Tuning a nanobody against an RNA polymerase alpha C-terminal domain

The target, an RNA polymerase alpha subunit C-terminal domain-containing protein from Actinomycetes, had this sequence: MGPSPTDAALAADLALPIEELELTVRSYKCLKREGVHSVGELLARSEADLMDIRNFGAKSIDEVKAKLAGMGLALKDSPPGFDPTAAAADTSGAPDDDGNTGFMETEQY

The starting binder was a 123-residue nanobody: QVQLQESGGGLVQAGSSLRLACAATGSTSNIFLMGWYRQAPGKQRGMVAIILDSGVIYYADSVKGRFTISRDNAKNTVYLQMNSLKPEDTATYYCHAAVITLEDGEERLKSYWGQGTQVTVSS

Predicted structure:
């Protein structure tokens, strides 16, 4: 069994600002507009929750999942089957690209 | 690369004020935001205040109305005016900057942190 985060290590990760994820400026602005300021607040959201964010399509969700996976973390209600660290290796399974379901909004991106 | 230098911390009595400053040096042309985070012993690091290049400001609820973030006209120094300080404001205060970089044709944010400055508020 690979390593899993301790409660203390997990708590420290949850407190990190989302700026630590090195997201695109567009993804960052979308999350901030939704009141998401920390990794912990981000992890409180499921993939479905993120899909409801305007201008935050499948590509942005893939990015977030990949960045979280690099930290050994996964969104709420992530697909089952292994601990979050192992799930980091399987981040390529996002359902859609931005081009398929993206919405044009008044946002600059 | 960006280097961040904090100053202005210290020991004060409850009800007092302090002003923190953070100067950014190095490759500062693409700073997207600067701000302040704090960490008290036994607690997690948390946002205090950030200011974006657009002028948009976010505050933690616990400091709204007491703390004010501002940015120098030179655009590479931010200040945190801390009024009506309480013992629970005691923490190491860290300067933070996010800088725009280009990766794969996308603008991304990269974080930089200062070494921290201690603020201690005695009751």
């Amino acid at each position: 069994m690979g390593p899993s985060p301790t409660d203390a290590a997990l708590a420290a990760d949850l407190a990190l600002p989302i700026e630590e994820l090195e997201l695109t400026v567009r993804s960052y602005k979308c999350l901030k507009r939704e009141g998401v300021h920390s990794v912990g607040e981000l992890l409180a959201r499921s993939e479905a929750d993120l899909m409801d964010i305007r201008n935050f399509g499948a590509k942005s969700i893939d990015e977030v999942k990949a960045k979280l996976a690099g930290m050994g973390l996964a969104l709420k209600d992530s697909p089952p089957g292994f601990d979050p660290t192992a799930a980091a290796a399987d981040t390529s399974g996002a359902p859609d690209d931005d081009g398929n379901t993206g919405f044009m909004e008044t946002e600059q991106y | 690369q960006v280097q961040l230098q904090e100053s202005g911390g210290g020991l004060v009595q409850a009800g007092s004020s302090l002003r923190l400053a953070c100067a950014a040096t190095g490759s500062t042309s693409n700073i997207f935001l600067m701000g302040w985070y704090r960490q008290a012993p036994g607690k997690q690091r948390g946002m205090v205040a950030i200011i974006l290049d657009s002028g948009v400001i976010y505050y933690a609820d616990s400091v709204k109305g007491r703390f004010t973030i501002s940015r120098d006209n030179a655009k590479n120094t931010v200040y945190l005016q801390m009024n009506s300080l309480k013992p629970e404001d005691t923490a190491t205060y860290y300067c933070h900057a996010a800088v725009i970089t280009l990766e794969d044709g996308e603008e991304r944010l990269k974080s930089y942190w200062g070494q921290g400055t201690q603020v201690t508020v005695s009751s």

Residues are numbered sequentially along each chain, not by an antibody scheme. The site combined helical target residues, including Glu19, Glu20, Val25, Tyr28, Lys29 and Lys32, with loop residues such as Pro17, Glu22, Leu23, Thr24 and His37. All structures and outcomes here are computed predictions, untested by experiment. Each design was made by mutating the best design so far and was compared with it, beginning with the starting nanobody, which could not be placed reliably on the target.

1. The first mutation was Asp104Asn in the binder's CDR3 loop, where the aspartate had no reliable contacts to examine. It left predicted affinity about as it was, and the starting nanobody was retained. Asn104 made no lasting contact with the target, which may be why removing the charge mattered little.

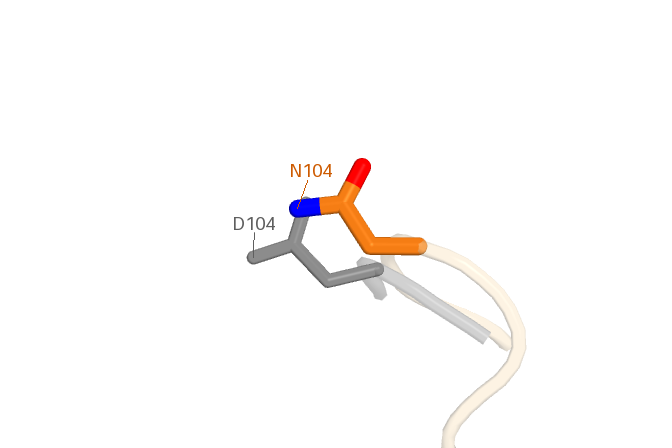
Asp104Asn, with the old side chain gray and the new one orange; target residues, blue in these close-ups, are too distant to appear here. The close-ups each come from a single predicted structure, whose polar contacts are dashed; the text goes by what most predictions agree on, which may be fewer bonds.

2. Leu109Pro + Ser111Asn changed two CDR3 residues whose partners were likewise unknown. On this prediction, the pair would make binding weaker, and it was dropped. The binder still had no dependable placement. Proline restricts the backbone and lacks an amide hydrogen, but its effect could not be separated from that of Asn111.

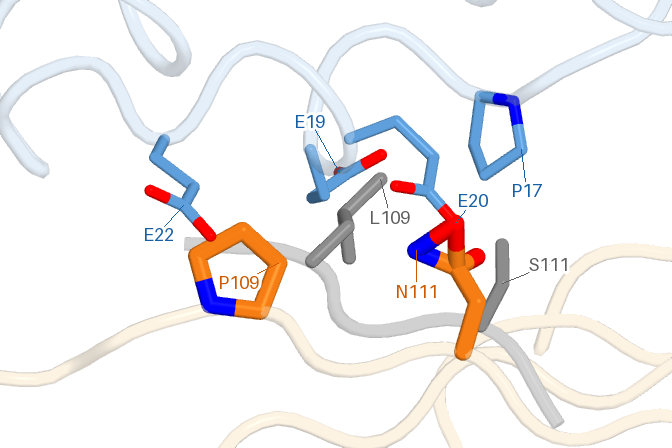
Leu109Pro + Ser111Asn near target Pro17, Glu19, Glu20 and Glu22, with the old binder laid onto the new pose.

3. Asp104Asn + Leu109Ala combined the first mutation with a shorter side chain at 109, neither original residue having a known partner. The computed consequence for complex formation was a loss, and the pair was discarded. The pose remained uncertain. Since Asp104Asn alone had been roughly neutral, trimming the leucine was the likelier cause.

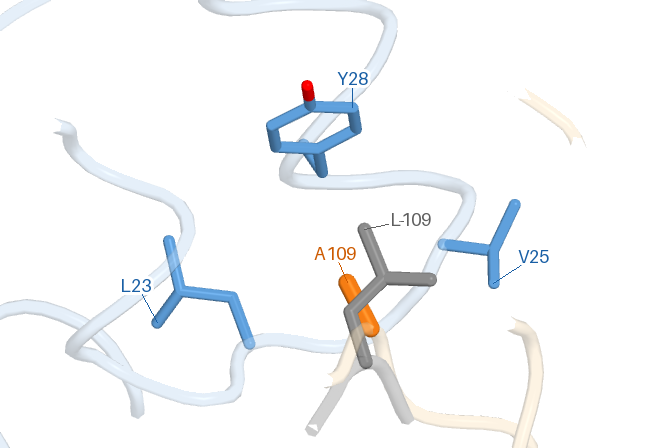
Leu109Ala near target Leu23, Val25 and Tyr28.

4. Arg108Lys exchanged one positive CDR3 side chain for another, at a position with no established contacts. The predicted outcome was a loss of affinity, so arginine stayed. With neither version reliably placed, contacts offered no explanation.

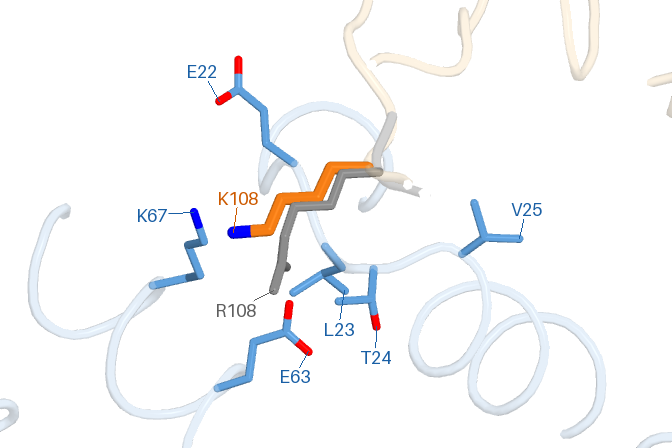
Arg108Lys near target Leu23, Thr24, Glu63 and Lys67.

5. Leu33Trp + Glu107Asp + Lys110Val enlarged a CDR1 residue, shortened a CDR3 acid and removed a CDR3 positive charge, all without known partners. Modelled binding deteriorated, and the set was rejected. No trustworthy pose emerged, and no single mutation could be blamed.

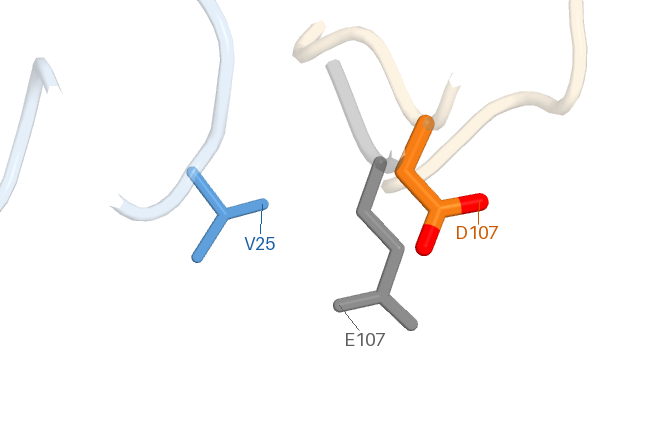
Glu107Asp near target Val25.

6. Ile50Phe + Glu107Trp + Ser111Lys placed aromatic rings in CDR2 and CDR3 and added a positive charge, again where the old contacts were unknown. The combination was predicted to weaken affinity and was not kept. The binder's position stayed unresolved, leaving the cause unclear.

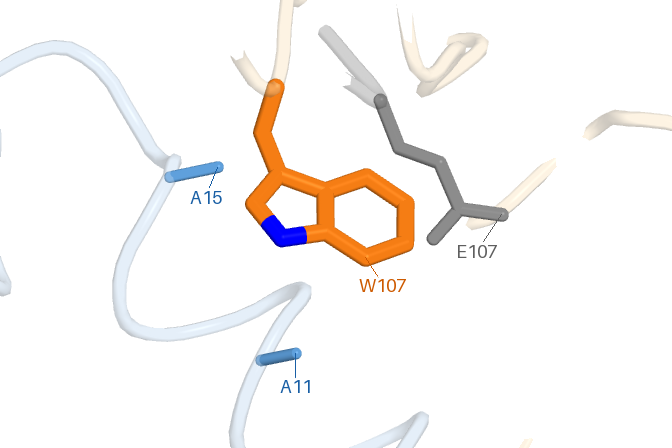
Glu107Trp near target Ala11 and Ala15, with the old binder laid onto the new pose.

7. Leu109Ile moved a branch in the side chain of a CDR3 residue that had no defined contacts. On this prediction, binding would be far stronger, and this became the best design so far. The binder now had a credible pose, with Ile109 resting against target Glu19, Glu22 and Tyr28 and forming a backbone-to-backbone hydrogen bond with target Leu23. Isoleucine branches next to the backbone and favors an extended chain, so it plausibly shaped CDR3 for this pairing while supplying a compact hydrophobic surface.

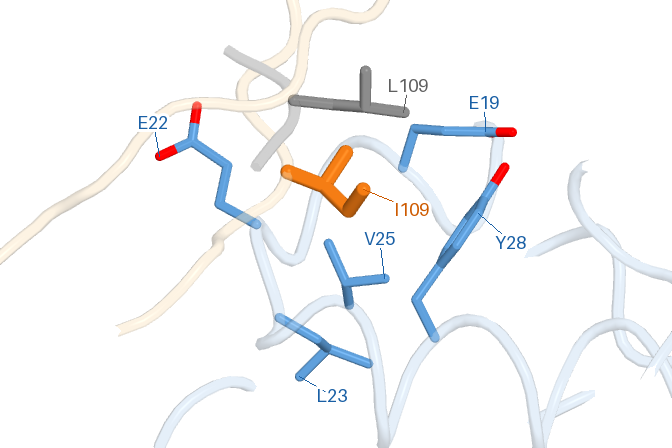
Leu109Ile among target Glu19, Glu22, Leu23, Val25 and Tyr28.

8. Lys110Arg + Ser111Asp altered the next two CDR3 residues. Lys110 had lain against target Glu22 and formed a salt bridge with it, while Ser111 had touched and hydrogen-bonded to target Glu20, with a further backbone hydrogen bond to Glu22. The computed result was a large loss for complex formation, and both mutations were discarded. The reliable pose disappeared. An aspartate beside these glutamates would probably be repelled, although the bulkier arginine could also have contributed.

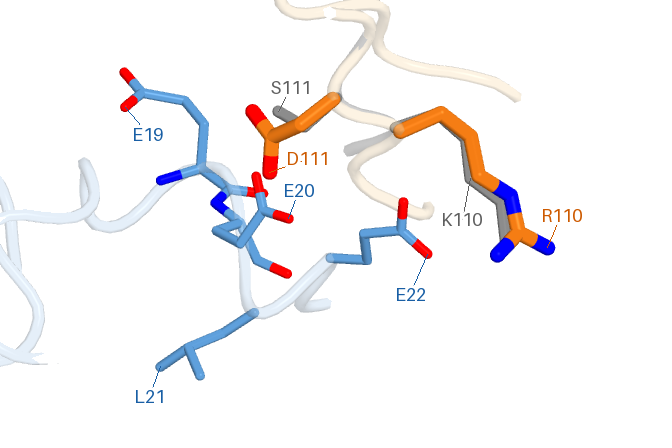
Lys110Arg + Ser111Asp near target Glu19, Glu20 and Glu22, with the variant laid onto the earlier design's pose.

9. Phe32Ala + Arg108Tyr changed CDR1 and CDR3 together. Phe32 had leaned on target Tyr28. Arg108 had contacted target Thr24 and formed a salt bridge with Glu63, but also sat near the like charge of Lys67. The predicted outcome was a gain of affinity, and both mutations were carried forward. Ala32 only grazed Tyr28, whereas Tyr108 covered target Leu23 and Thr24. The pose shifted, bringing binder Met47 and Tyr58 against target His37 and letting Tyr58 hydrogen-bond to the backbone of target Lys32. Binder Ile109 lost its packing on Glu22, and Ser111 its backbone bond there. Relief of repulsion or the new seating may have helped, but neither mutation was tested alone.

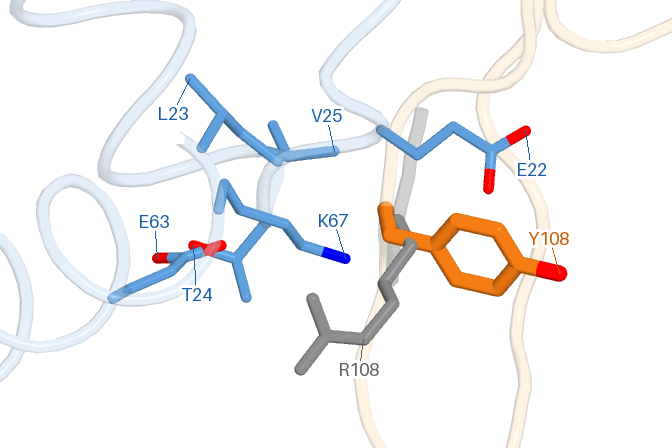
Arg108Tyr near target Leu23, Thr24, Glu63 and Lys67.

10. Leu33Phe + Asp53Glu + Tyr58Ser spanned CDR1 and CDR2. Leu33 had brushed target Glu19, Tyr28 and Lys32, Asp53 had formed a salt bridge with target Lys29, and Tyr58 had engaged target His37 and the Lys32 backbone. Modelled binding deteriorated, so the set was dropped. Phe33 pressed against Glu19, but Glu53 and Ser58 found no stable partners. Binder Gln44, Met47 and His96 also lost contact with target Ala12, His37 and Glu19, respectively. One new contact apparently could not offset these losses.

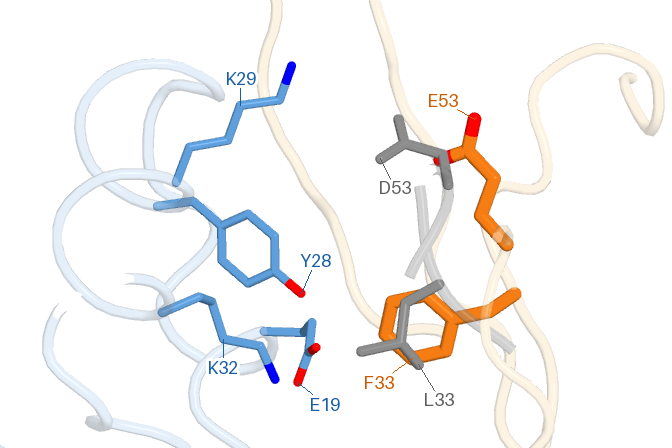
Leu33Phe + Asp53Glu near target Glu19, Tyr28, Lys29 and Lys32.

11. Ala98Pro + Tyr108Phe altered two CDR3 residues, the alanine having touched target Glu19 and the tyrosine target Leu23 and Thr24. The pair was predicted to weaken affinity greatly and was rejected. Pro98 still met Glu19, but Phe108 reached only Thr24. Binder Met47 left target His37, Tyr58 lost its hydrogen bond, and Ser111 no longer packed against Glu19. Such scattered losses would fit proline distorting the loop, though the missing tyrosine hydroxyl could not be excluded.

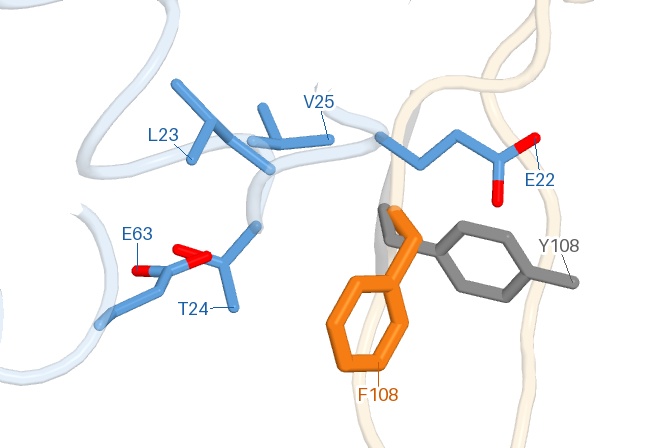
Tyr108Phe near target Glu22, Leu23, Thr24 and Val25.

12. Ile109Phe enlarged the residue that had packed against target Glu19 and Tyr28 and bonded to the Leu23 backbone. On this prediction, binding would be weaker, and isoleucine was retained. Phe109 kept those contacts and added target Glu22 and Val25, but in a different pose. The ring probably required a less favorable seating, a reminder that more contacts need not mean a better fit.

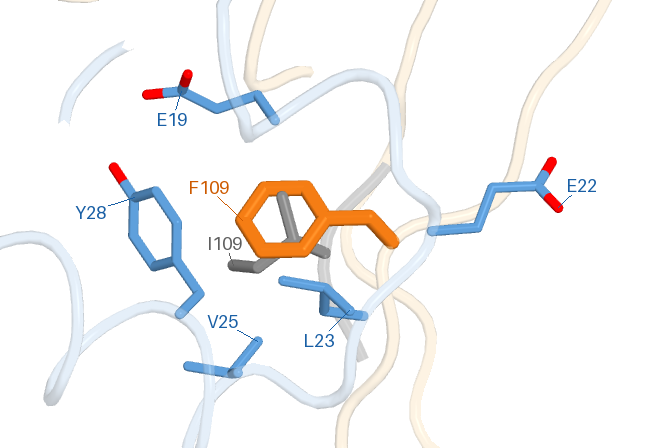
Ile109Phe among target Glu19, Glu22, Leu23, Val25 and Tyr28.

13. Ala32Glu + Ile50Val + Ile100Ala changed all three CDRs. Ala32 had grazed target Tyr28, Ile50 had skimmed target Lys32 and His37, and Ile100 had rested on target Val25. The computed consequence for complex formation was a gain, making this the best design so far. Glu32 formed a salt bridge with target Lys29, Val50 had no persistent contact, and Ala100 hardly reached Val25. Binder Ile109 now packed against Val25, while Ser111 lost its packing on target Glu20. The charge pair or extra room for Ile109 might have helped, but the three contributions were not separated.

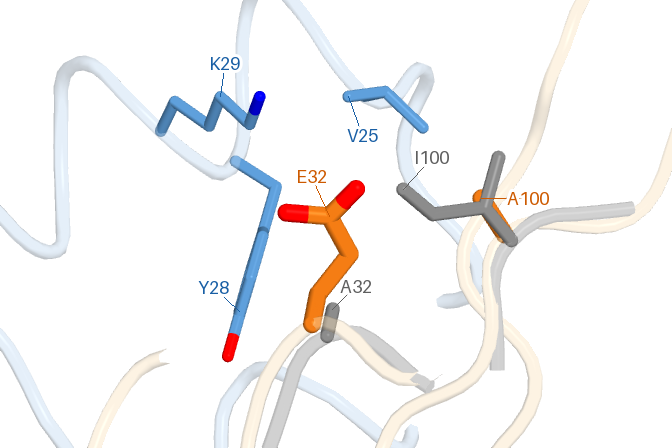
Ala32Glu + Ile100Ala near target Val25, Tyr28 and Lys29.

14. Glu32Arg reversed the charge of the CDR1 residue paired with target Lys29. The predicted outcome was essentially no change in affinity, and glutamate stayed. Arg32 held no steady contact with the target. The salt bridge therefore seemed dispensable, perhaps because water competes well for exposed charges.

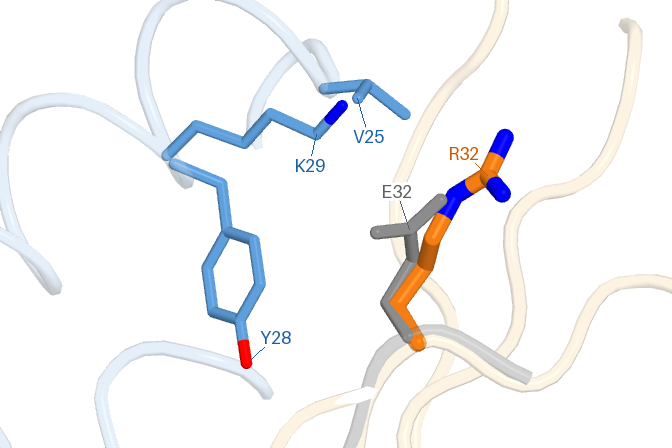
Glu32Arg near target Val25, Tyr28 and Lys29.

15. Glu32Val + Tyr108Leu replaced the partner of target Lys29 and the ring covering target Leu23 and Thr24. Modelled binding remained comparable, and the pair was not adopted. Val32 lightly touched target Tyr28, and Leu108 contacted Thr24 alone. Binder Leu52, Glu106 and Glu107 lost packing on target Lys32, Thr24 and Val25, respectively. Binder Asp53 took over the salt bridge to Lys29, possibly compensating.

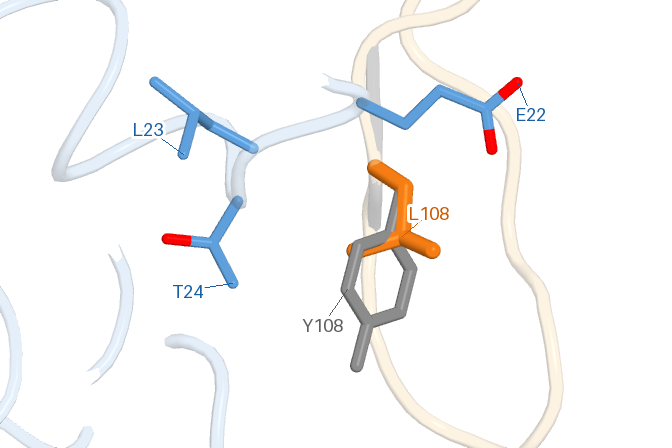
Tyr108Leu near target Glu22, Leu23 and Thr24, with the old binder laid onto the new pose.

16. His96Leu + Tyr108Trp changed CDR3 residues that had lain against target Pro17 and Glu19, and against target Leu23 and Thr24, respectively. Predicted affinity stayed much as it was, and neither mutation was kept. Leu96 retained only Glu19, Trp108 preserved both of the tyrosine's contacts, and binder Ser111 lost its hydrogen bond to target Glu20. Position 108 appeared to tolerate a larger ring, although opposing effects could have cancelled.

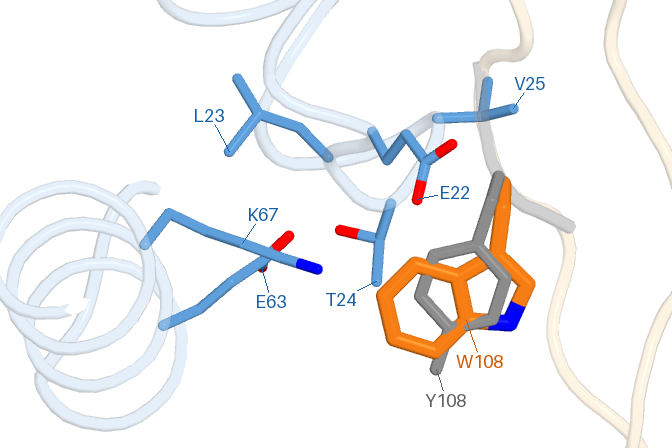
Tyr108Trp near target Leu23, Thr24, Glu63 and Lys67.

17. Ile109Lys put a charge where isoleucine had packed against target Glu19, Val25 and Tyr28 and bonded to the Leu23 backbone. On this prediction, binding would be far weaker, and the mutation was rejected. The binder could no longer be placed with confidence. Despite the nearby glutamates, a flexible, charged chain probably could not replace isoleucine's shape and hydrophobic packing.

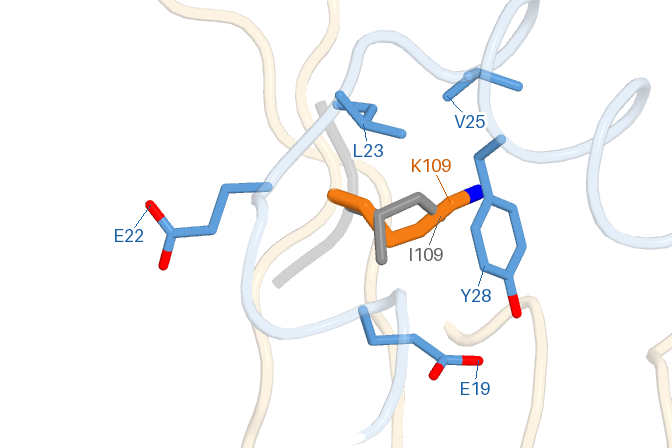
Ile109Lys near target Glu19, Glu22, Leu23, Val25 and Tyr28.

Design 13 was the best overall, with a confidently modelled interface and far better predicted binding than the start. It carried Phe32Glu + Ile50Val + Ile100Ala + Arg108Tyr + Leu109Ile: QVQLQESGGGLVQAGSSLRLACAATGSTSNIELMGWYRQAPGKQRGMVAVILDSGVIYYADSVKGRFTISRDNAKNTVYLQMNSLKPEDTATYYCHAAVATLEDGEEYIKSYWGQGTQVTVSS

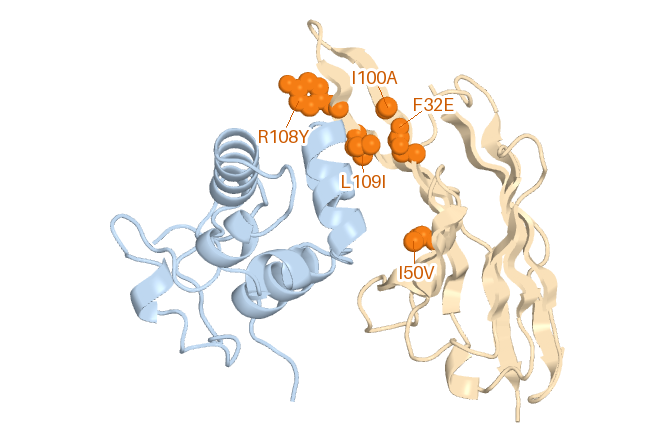
The final complex, with the target pale blue, the binder pale orange and side chains differing from the start shown as orange spheres.

For this target, the predictions favored a CDR3 whose residues 107 and 109 paired with the backbone of target Val25 and Leu23. Binder position 109 was the clearest requirement, with compact, branched isoleucine against target Glu19, Val25 and Tyr28 preferred over leucine, phenylalanine or lysine. Position 108 suited a sizeable uncharged side chain over target Thr24, with tyrosine retained and tryptophan or leucine tolerated in combination. The acidic patch was matched by binder Lys110 at target Glu22 and the small, neutral Ser111 at target Glu20.

Around this core, binder Tyr37, His96 and Trp113 covered target Pro17, while Met47 and Tyr58 met target His37. Position 32 was permissive despite its salt bridge. The predictions argued against extra bulk or charge at 109 and, less certainly because they came with other mutations, against an acid at 111, proline at 98 or 109, and removing the ring of Tyr58.